User: A methionine midway along a target helix lies at the centre of this site, with other methionines nearby. The target is a bacterial DUF1844 domain-containing protein, and the design is a 94-residue minibinder.

Target: MSEQMSKHDQVLLTLVMNLQGSVMVQLGKLADPATGKMARSLDGARYVIDVLEMLQTKCRAETHPEIVTMLDRVVMELQLNYTDEVKKGGDEPEPPVAEDAGDSAKSTPDEPAPEAQA

Starting binder: SSFRDRIKNLDDEDLERMRRFSELAENGDFDKAGEALDEIAATFERLIEEADDEARVTLEFLLSFVKAVKESNDESSYETAANFLPMFILLIRA

Predicted complex (target, then binder):
């Protein structure tokens, strides 16, 4: 296992740090360092997490193993944070009741309420 | 030149502070984690004064991040930030 990082490994690490920060801002956990403003956007956080997952998948074979390990941890932690923020009903609370099976018509997993609280 | 050579002005004590921050944040000692972040911010400010252009970009990004986490000053921000410093340490070891 090589302990030396290539220039591309170093650039990838920097990119991952930037993307992780962008997710934290969009989850509403940090003010944007460039603007000083809070900007909660769960759709935006989801997109950046998808980018990190893409990097995780496409870069694995040619990336220093320690960076792969860190990226795996970062992605998992951000996914958990995203799910937690969605559960809180963030700024996009209009959950379609359709989470129940997405049209399979087996929608009574005990979730009958057409509450439409949003 | 190697990124390590540009950042090696970090001494072992500074690196230990960064590891301790992650440990404190994971253990829920957020008051102490915040104090460690203040010291880490001061370390980054000091290093930026001596950094070349490539190292400065990374250090300024890290400093901005640490400051934003400190301004938010909540448990989830500290826990999330605990991932940033290990990545920086890994970059130093490159």
């Amino acid at each position: 296992m090589s302990e030396q990082m290539s220039k591309h490994d170093q650039v990838l690490l920097t990119l991952v740090m930037n993307l992780q920060g962008s997710v934290m801002v969009q989850l509403g956990k940090l003010a944007d360092p460039a603007t000083g403003k809070m900007a909660r956007s769960l759709d935006g956080a989801r997109y950046v997490i998808d980018v990190l997952e893409m990097l995780q998948t496409k870069c694995r074979a040619e990336t220093h193993p320690e960076i792969v390990t860190m990226l795996d941890r970062v992605v998992m932690e951000l996914q958990l944070n995203y799910t937690d923020e969605v559960k809180k009903g963030g700024d996009e609370p209009e959950p379609p009741v359709a989470e129940d099976a997405g049209d399979s018509a087996k929608s009574t997993p005990d979730e009958p309420a057409p509450e439409a609280q949003a | 030149s190697s990124f390590r050579d540009r950042i090696k002005n970090l001494d072992d004590e500074d690196l230990e502070r960064m590891r301790r921050f992650s440990e404190l944040a994971e253990n829920g000692d957020f008051d102490k984690a915040g104090e460690a972040l203040d010291e880490i911010a001061a370390t980054f400010e000091r290093l930026i004064e001596e950094a070349d252009d490539e190292a400065r970009v990374t250090l300024e990004f890290l400093l901005s991040f640490v400051k934003a986490v400190k301004e938010s000053n909540d448990e989830s921000s500290y826990e999330t930030a605990a991932n940033f410093l290990p990545m920086f340490i890994l970059l130093i070891r490159a």

How do they meet?

Reply: That methionine is M17. Binder helix 4 runs over it and the target's nonpolar L13, V16, M24, M70 and V74, while helix 3 reaches target N18 and L30. All structures and binding outcomes here are computed estimates, and none has been measured.

User: What happens when the first step makes the binder swaps V57T and T80A?

Reply: The pair ranks higher and becomes the running best. Position 57, in helix 3, has no lasting target contact either way. In helix 4, A80 keeps threonine's contact with target M24 and adds a backbone hydrogen bond to Q20, while binder N83 loses its bond to target E77. A smaller side chain may let the helix sit closer, but neither swap is tested alone.

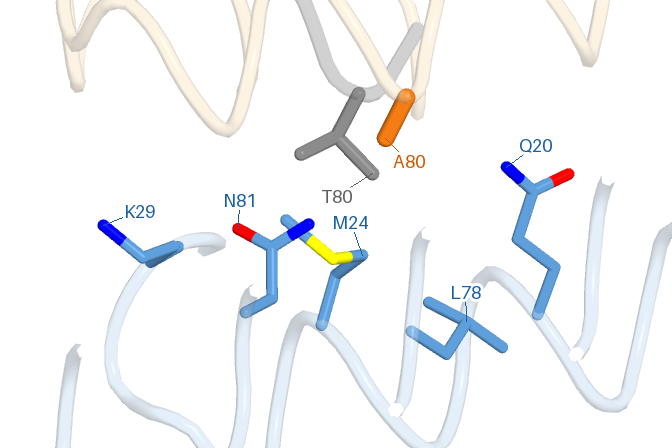
T80A is shown near target Q20 and M24, with the old side chain gray, the new one orange and target residues blue. In every panel, a dashed line is a polar contact in that particular model; the text counts only contacts that most of the models share.

User: What about F61Y, in helix 3?

Reply: Predicted binding is about the same, so F61 stays. Phenylalanine rests against target M17 and N18. Tyrosine keeps N18, hydrogen-bonds to its backbone and reaches P33, but leaves M17, so gains and losses may cancel.

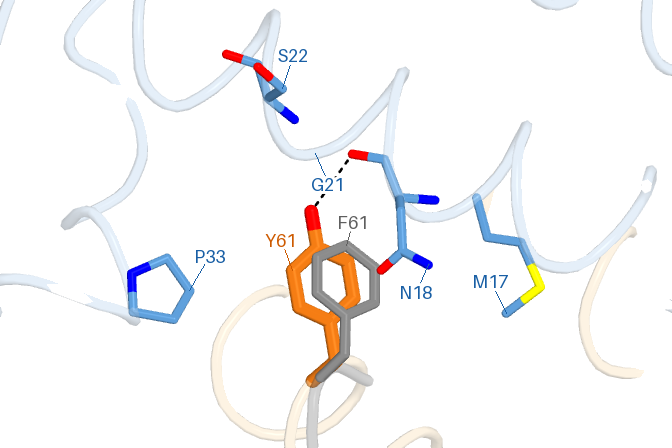
F61Y is shown with target M17, N18 and P33.

User: And L91S, late in helix 4?

Reply: Predicted binding is far weaker, and L91 is kept. Leucine lies against target Q10 and L13, whereas the serine variant cannot be placed reliably. Serine is probably too short and polar to cover that surface.

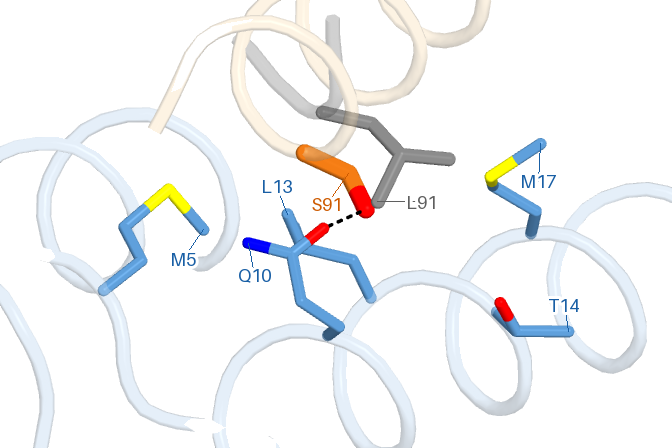
L91S is shown with target Q10, L13 and T14.

User: How do S2N and F84Y fare together?

Reply: They rank lower and are dropped. Binder loop residue 2 loses a faint contact with target Q10. In helix 4, Y84 keeps phenylalanine's contacts with target M17 and Q20 and adds a hydrogen bond to the M17 backbone. However, binder F61 trades M17 and N18 for P33, and binder L90 leaves I67. The new bond may come at its neighbours' expense, though either swap could be responsible.

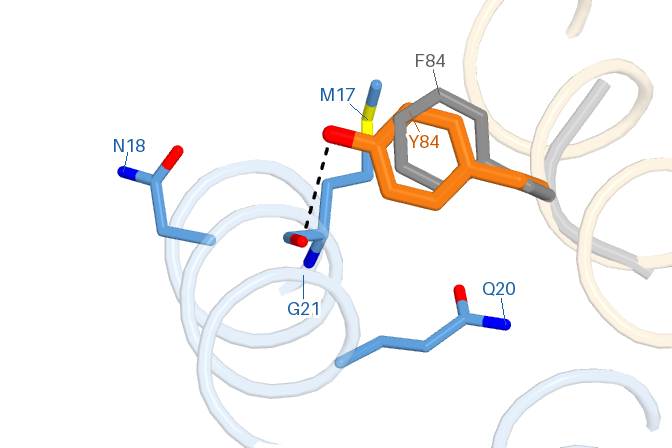
F84Y is shown with target M17, N18 and Q20.

User: What does A94F do at the binder's tip?

Reply: The ranking holds level, so alanine remains. The ring keeps target M5 and exchanges Q10 for H64, and binder N83 regains its bond to target E77. Extra bulk at this edge seems merely tolerated.

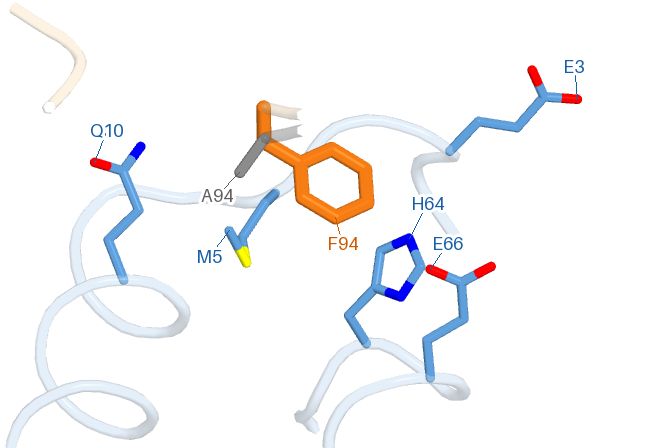
A94F is shown with target M5, Q10 and H64.

User: And next door, R93F?

Reply: It ranks far lower and is discarded. Arginine, at the end of helix 4, forms a salt bridge with target E66; with phenylalanine, no dependable binding arrangement emerges. An uncharged ring cannot pair with glutamate, which likely explains the drop.

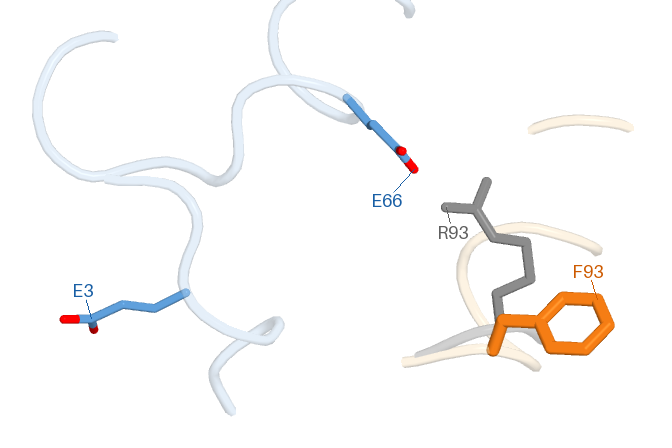
R93F is shown with target E3 and E66.

User: What comes of F65Q, in helix 3?

Reply: Predicted binding hardly changes, and the running best stands. Phenylalanine sits against target G21 and L30, which glutamine only grazes, and binder F84 loses target M17 and Q20. These contacts apparently matter little here.

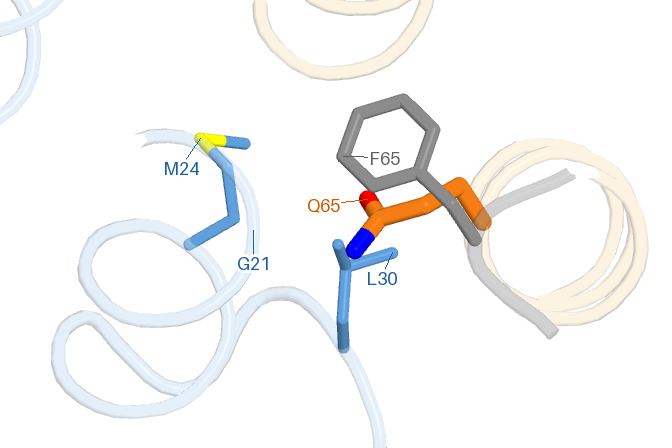
F65Q is shown with target G21, M24 and L30.

User: Suppose helix 4 takes F88Y and L90M.

Reply: That variant is predicted to bind far more weakly and is set aside. F88 only brushes target M17, while L90 nestles among M5, L13, E66, I67 and M70. The variant's position is too uncertain to assign contacts. Losing leucine's branched shape or burying tyrosine's hydroxyl could each be costly.

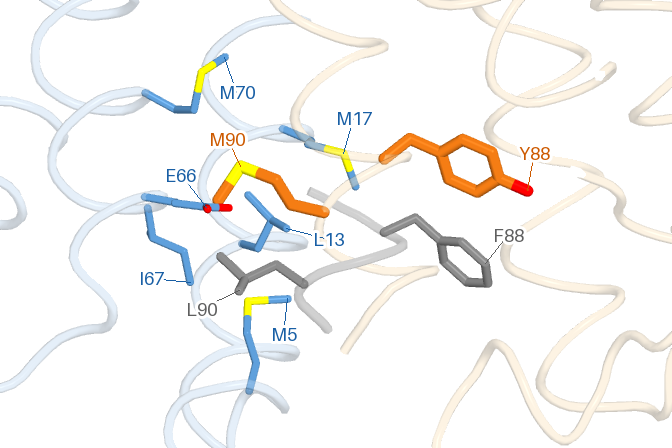
L90M and F88Y are shown with target L13, M17, I67 and M70.

User: What about S77V, early in helix 4?

Reply: Predicted binding is stronger, making this the running best. Serine only skims target K29, whereas valine settles against it, although binder S76 loses its own K29 contact. Lysine's long carbon stem plausibly suits a nonpolar partner.

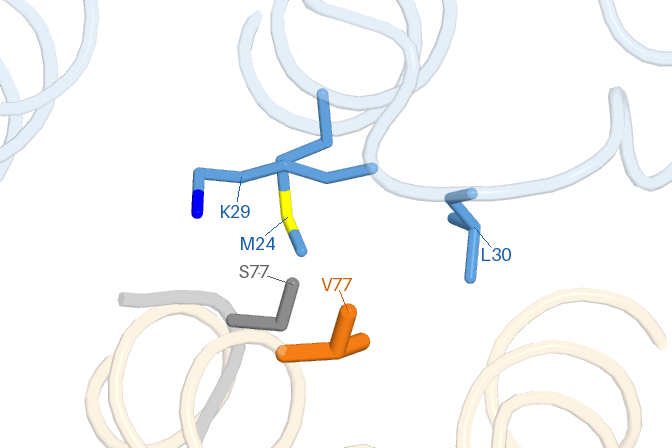
S77V is shown with target M24, K29 and L30.

User: What if M87N is combined with R93F?

Reply: The combination ranks far lower and is not kept. M87, in helix 4, lies among target L13, M17, M70 and V74, and R93 pairs with E66; the variant has no trustworthy placement. Asparagine seems ill suited to that greasy patch, but R93F causes a large drop alone, so M87N's share is unknown.

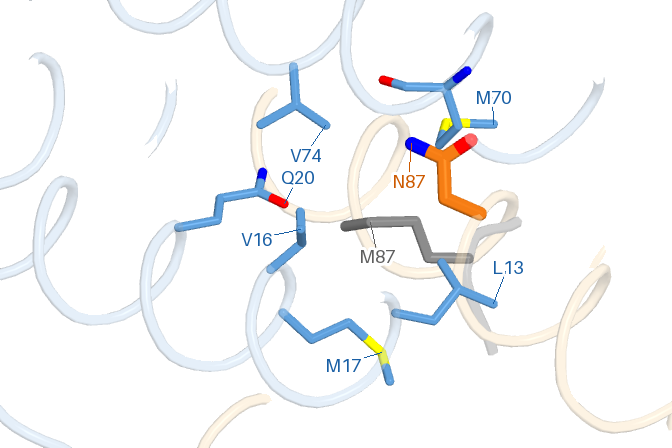
M87N is shown near target L13, M17, M70 and V74, with the variant laid onto the earlier design's pose.

User: How does F84S do?

Reply: It is predicted to bind more tightly and becomes the running best. The ring's contacts with target M17 and Q20 give way to a hydrogen bond with Q20, and the binder shifts. Binder F65 moves from target G21 to M17, S76 bonds to target N81, and V77 reaches target M24, while M87 leaves target L13 and M17. Removing bulk may allow a better overall fit.

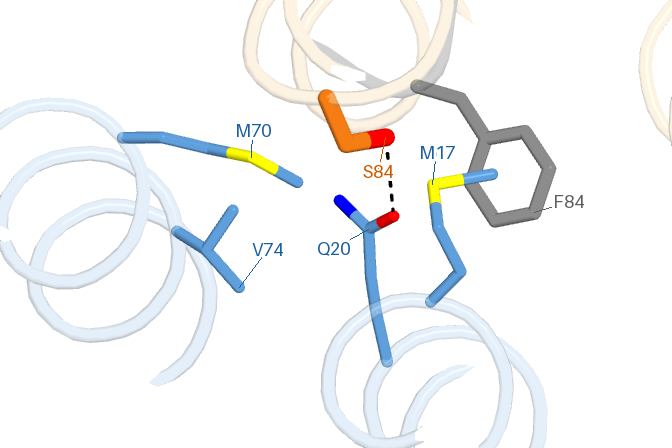
F84S is shown with target M17 and Q20.

User: And V69I with M87A?

Reply: Predicted binding is weaker, so neither carries forward. Position 69, in helix 3, only brushes target L30 either way. M87 now rests on target T69 and M70, but alanine holds no lasting contact, and binder F65 loses target M24. Shortening residue 87 is the likelier cause, though it is not isolated.

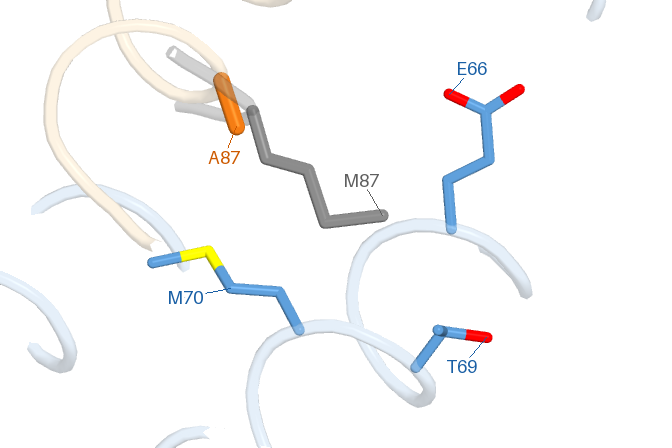
M87A is shown with target E66, T69 and M70.

User: What follows from N83V and P86S, both in helix 4?

Reply: The design ranks higher and takes over as the running best. Valine, like asparagine, lies against target R73, and serine grazes target M70 where proline had no persistent contact. The binder shifts again: its E26 forms a salt bridge with R73, its M87 gains target L13 and V16, and its E79 no longer sits near the like-charged target E77. Binder F65 gives up target M17 and M24. Removing proline may relax the helix, and valine may suit arginine's stem, but the credit cannot be divided.

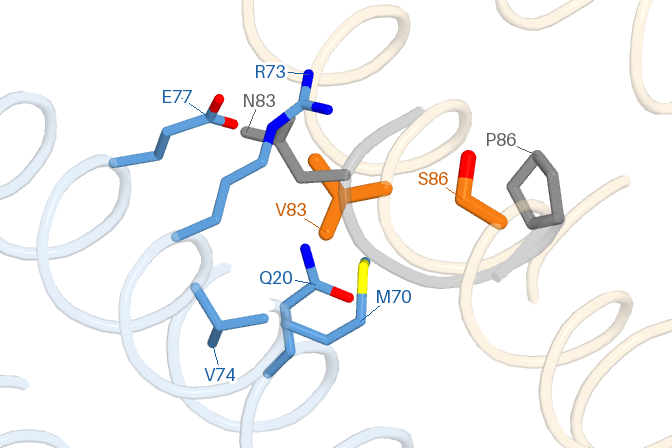
N83V and P86S are shown with target M70, R73 and E77.

User: What about S2P, in the binder's opening loop?

Reply: It ranks about the same, so serine stays. Both residues merely skim target Q10, leaving little to gain or lose.

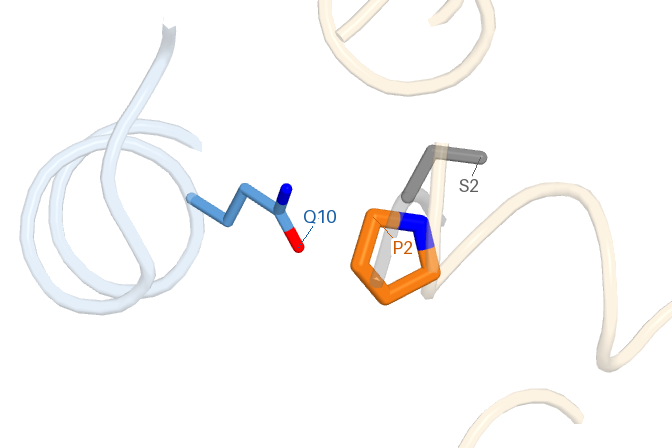
S2P is shown with target Q10.

User: And its neighbour, F3R?

Reply: Predicted binding is far weaker, so F3 stays. Arginine loses phenylalanine's faint contact with target Q10, and binder F61 comes away from target M17 and N18. So slight a direct contact hardly explains the drop; F3 may support the binder's own fold.

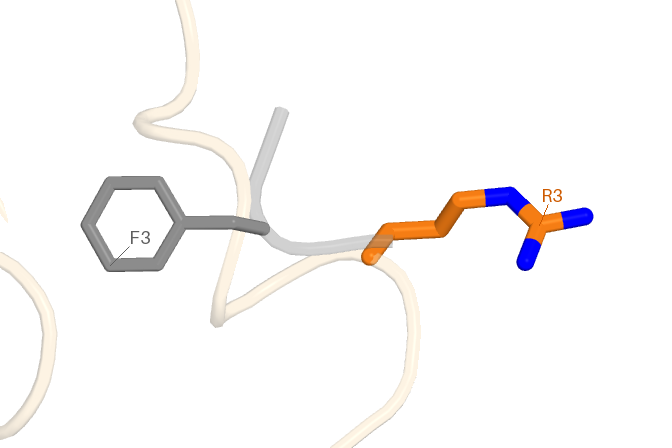
F3R is shown with the old binder laid onto the new pose and no target residue close enough to draw.

User: What does S84V change?

Reply: The ranking is essentially unmoved, and S84 is retained. Serine by now only brushes target M17 and Q20, while valine rests against Q20. This suggests that modest size matters more here than a hydroxyl.

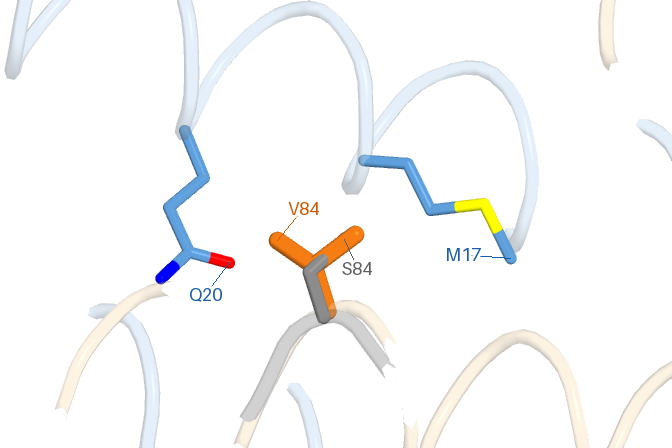
S84V is shown with target M17 and Q20.

User: How about F61L?

Reply: It is predicted to bind more weakly, so F61 remains. Leucine fails to hold the ring's contacts with target M17 and N18, the binder shifts, and its L90 loses target I67. Since tyrosine is tolerated, the position seems to need an aromatic ring's reach.

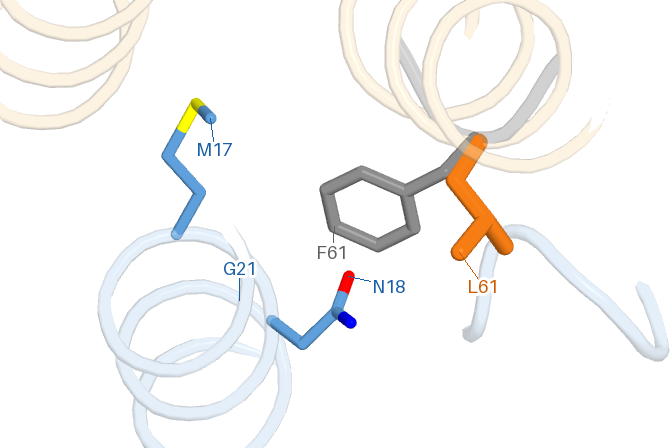
F61L is shown with target M17, N18 and G21.

User: And V77N with M87Y?

Reply: Together they rank far lower, and the running best is unchanged. Valine contacts target M24 and K29; asparagine leaves M24, touches K29 and L30, and hydrogen-bonds to the K29 backbone. Y87 meets the same target residues as methionine: L13, V16, M17, M70 and V74. Binder S84 gains a bond to target Q20, while L90 loses target I67. A rigid ring may fit poorly, or polarity at 77 may cost more than the new bonds return.

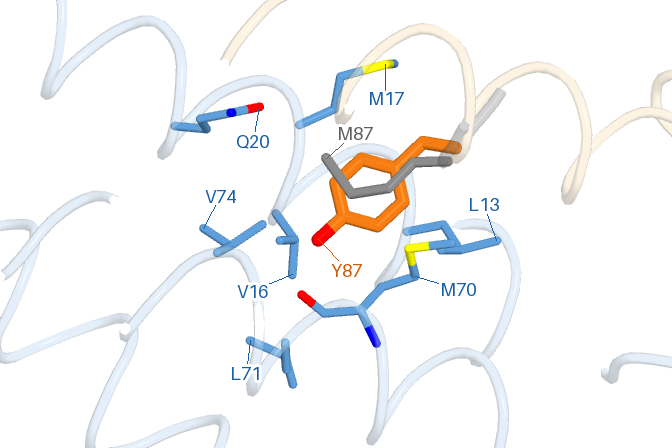
M87Y is shown with target L13, V16, M17, M70 and V74.

User: Which design is best overall?

Reply: The one carrying V57T, S77V, T80A, N83V, F84S and P86S. It ranks far higher than the start, and its interface is predicted with confidence.

Final binder: SSFRDRIKNLDDEDLERMRRFSELAENGDFDKAGEALDEIAATFERLIEEADDEARTTLEFLLSFVKAVKESNDESVYEAAAVSLSMFILLIRA

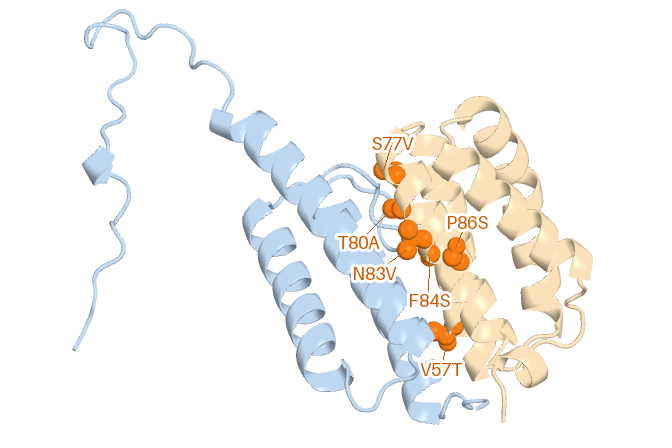
The whole final complex is shown with the target pale blue, the binder pale orange and side chains that differ from the start as orange spheres.

User: So what does this target want from a binder?

Reply: The predictions favor nonpolar side chains on helix 4 covering the surface around target L13, M17 and M70. Binder L91 has the clearest support. M87 and L90 sit centrally, though they are only swapped alongside other changes. Around them, the predictions favor an aromatic ring at binder 61 by target N18, valine at 77 against target K29, and a small residue at 84 by target Q20. Arginine at 93 pairs with target E66, and binder E26 and E54 pair with target R73 and K7. Binder A80, V83 and S86 belong to favorable double swaps, so their individual worth is uncertain.

The predictions argue against a small polar residue at 91, losing the charge at 93, a bulky ring at 84, and replacing the ring at 61 with leucine or at 3 with arginine. An added hydrogen bond does not reliably strengthen predicted binding when nonpolar contacts are lost with it.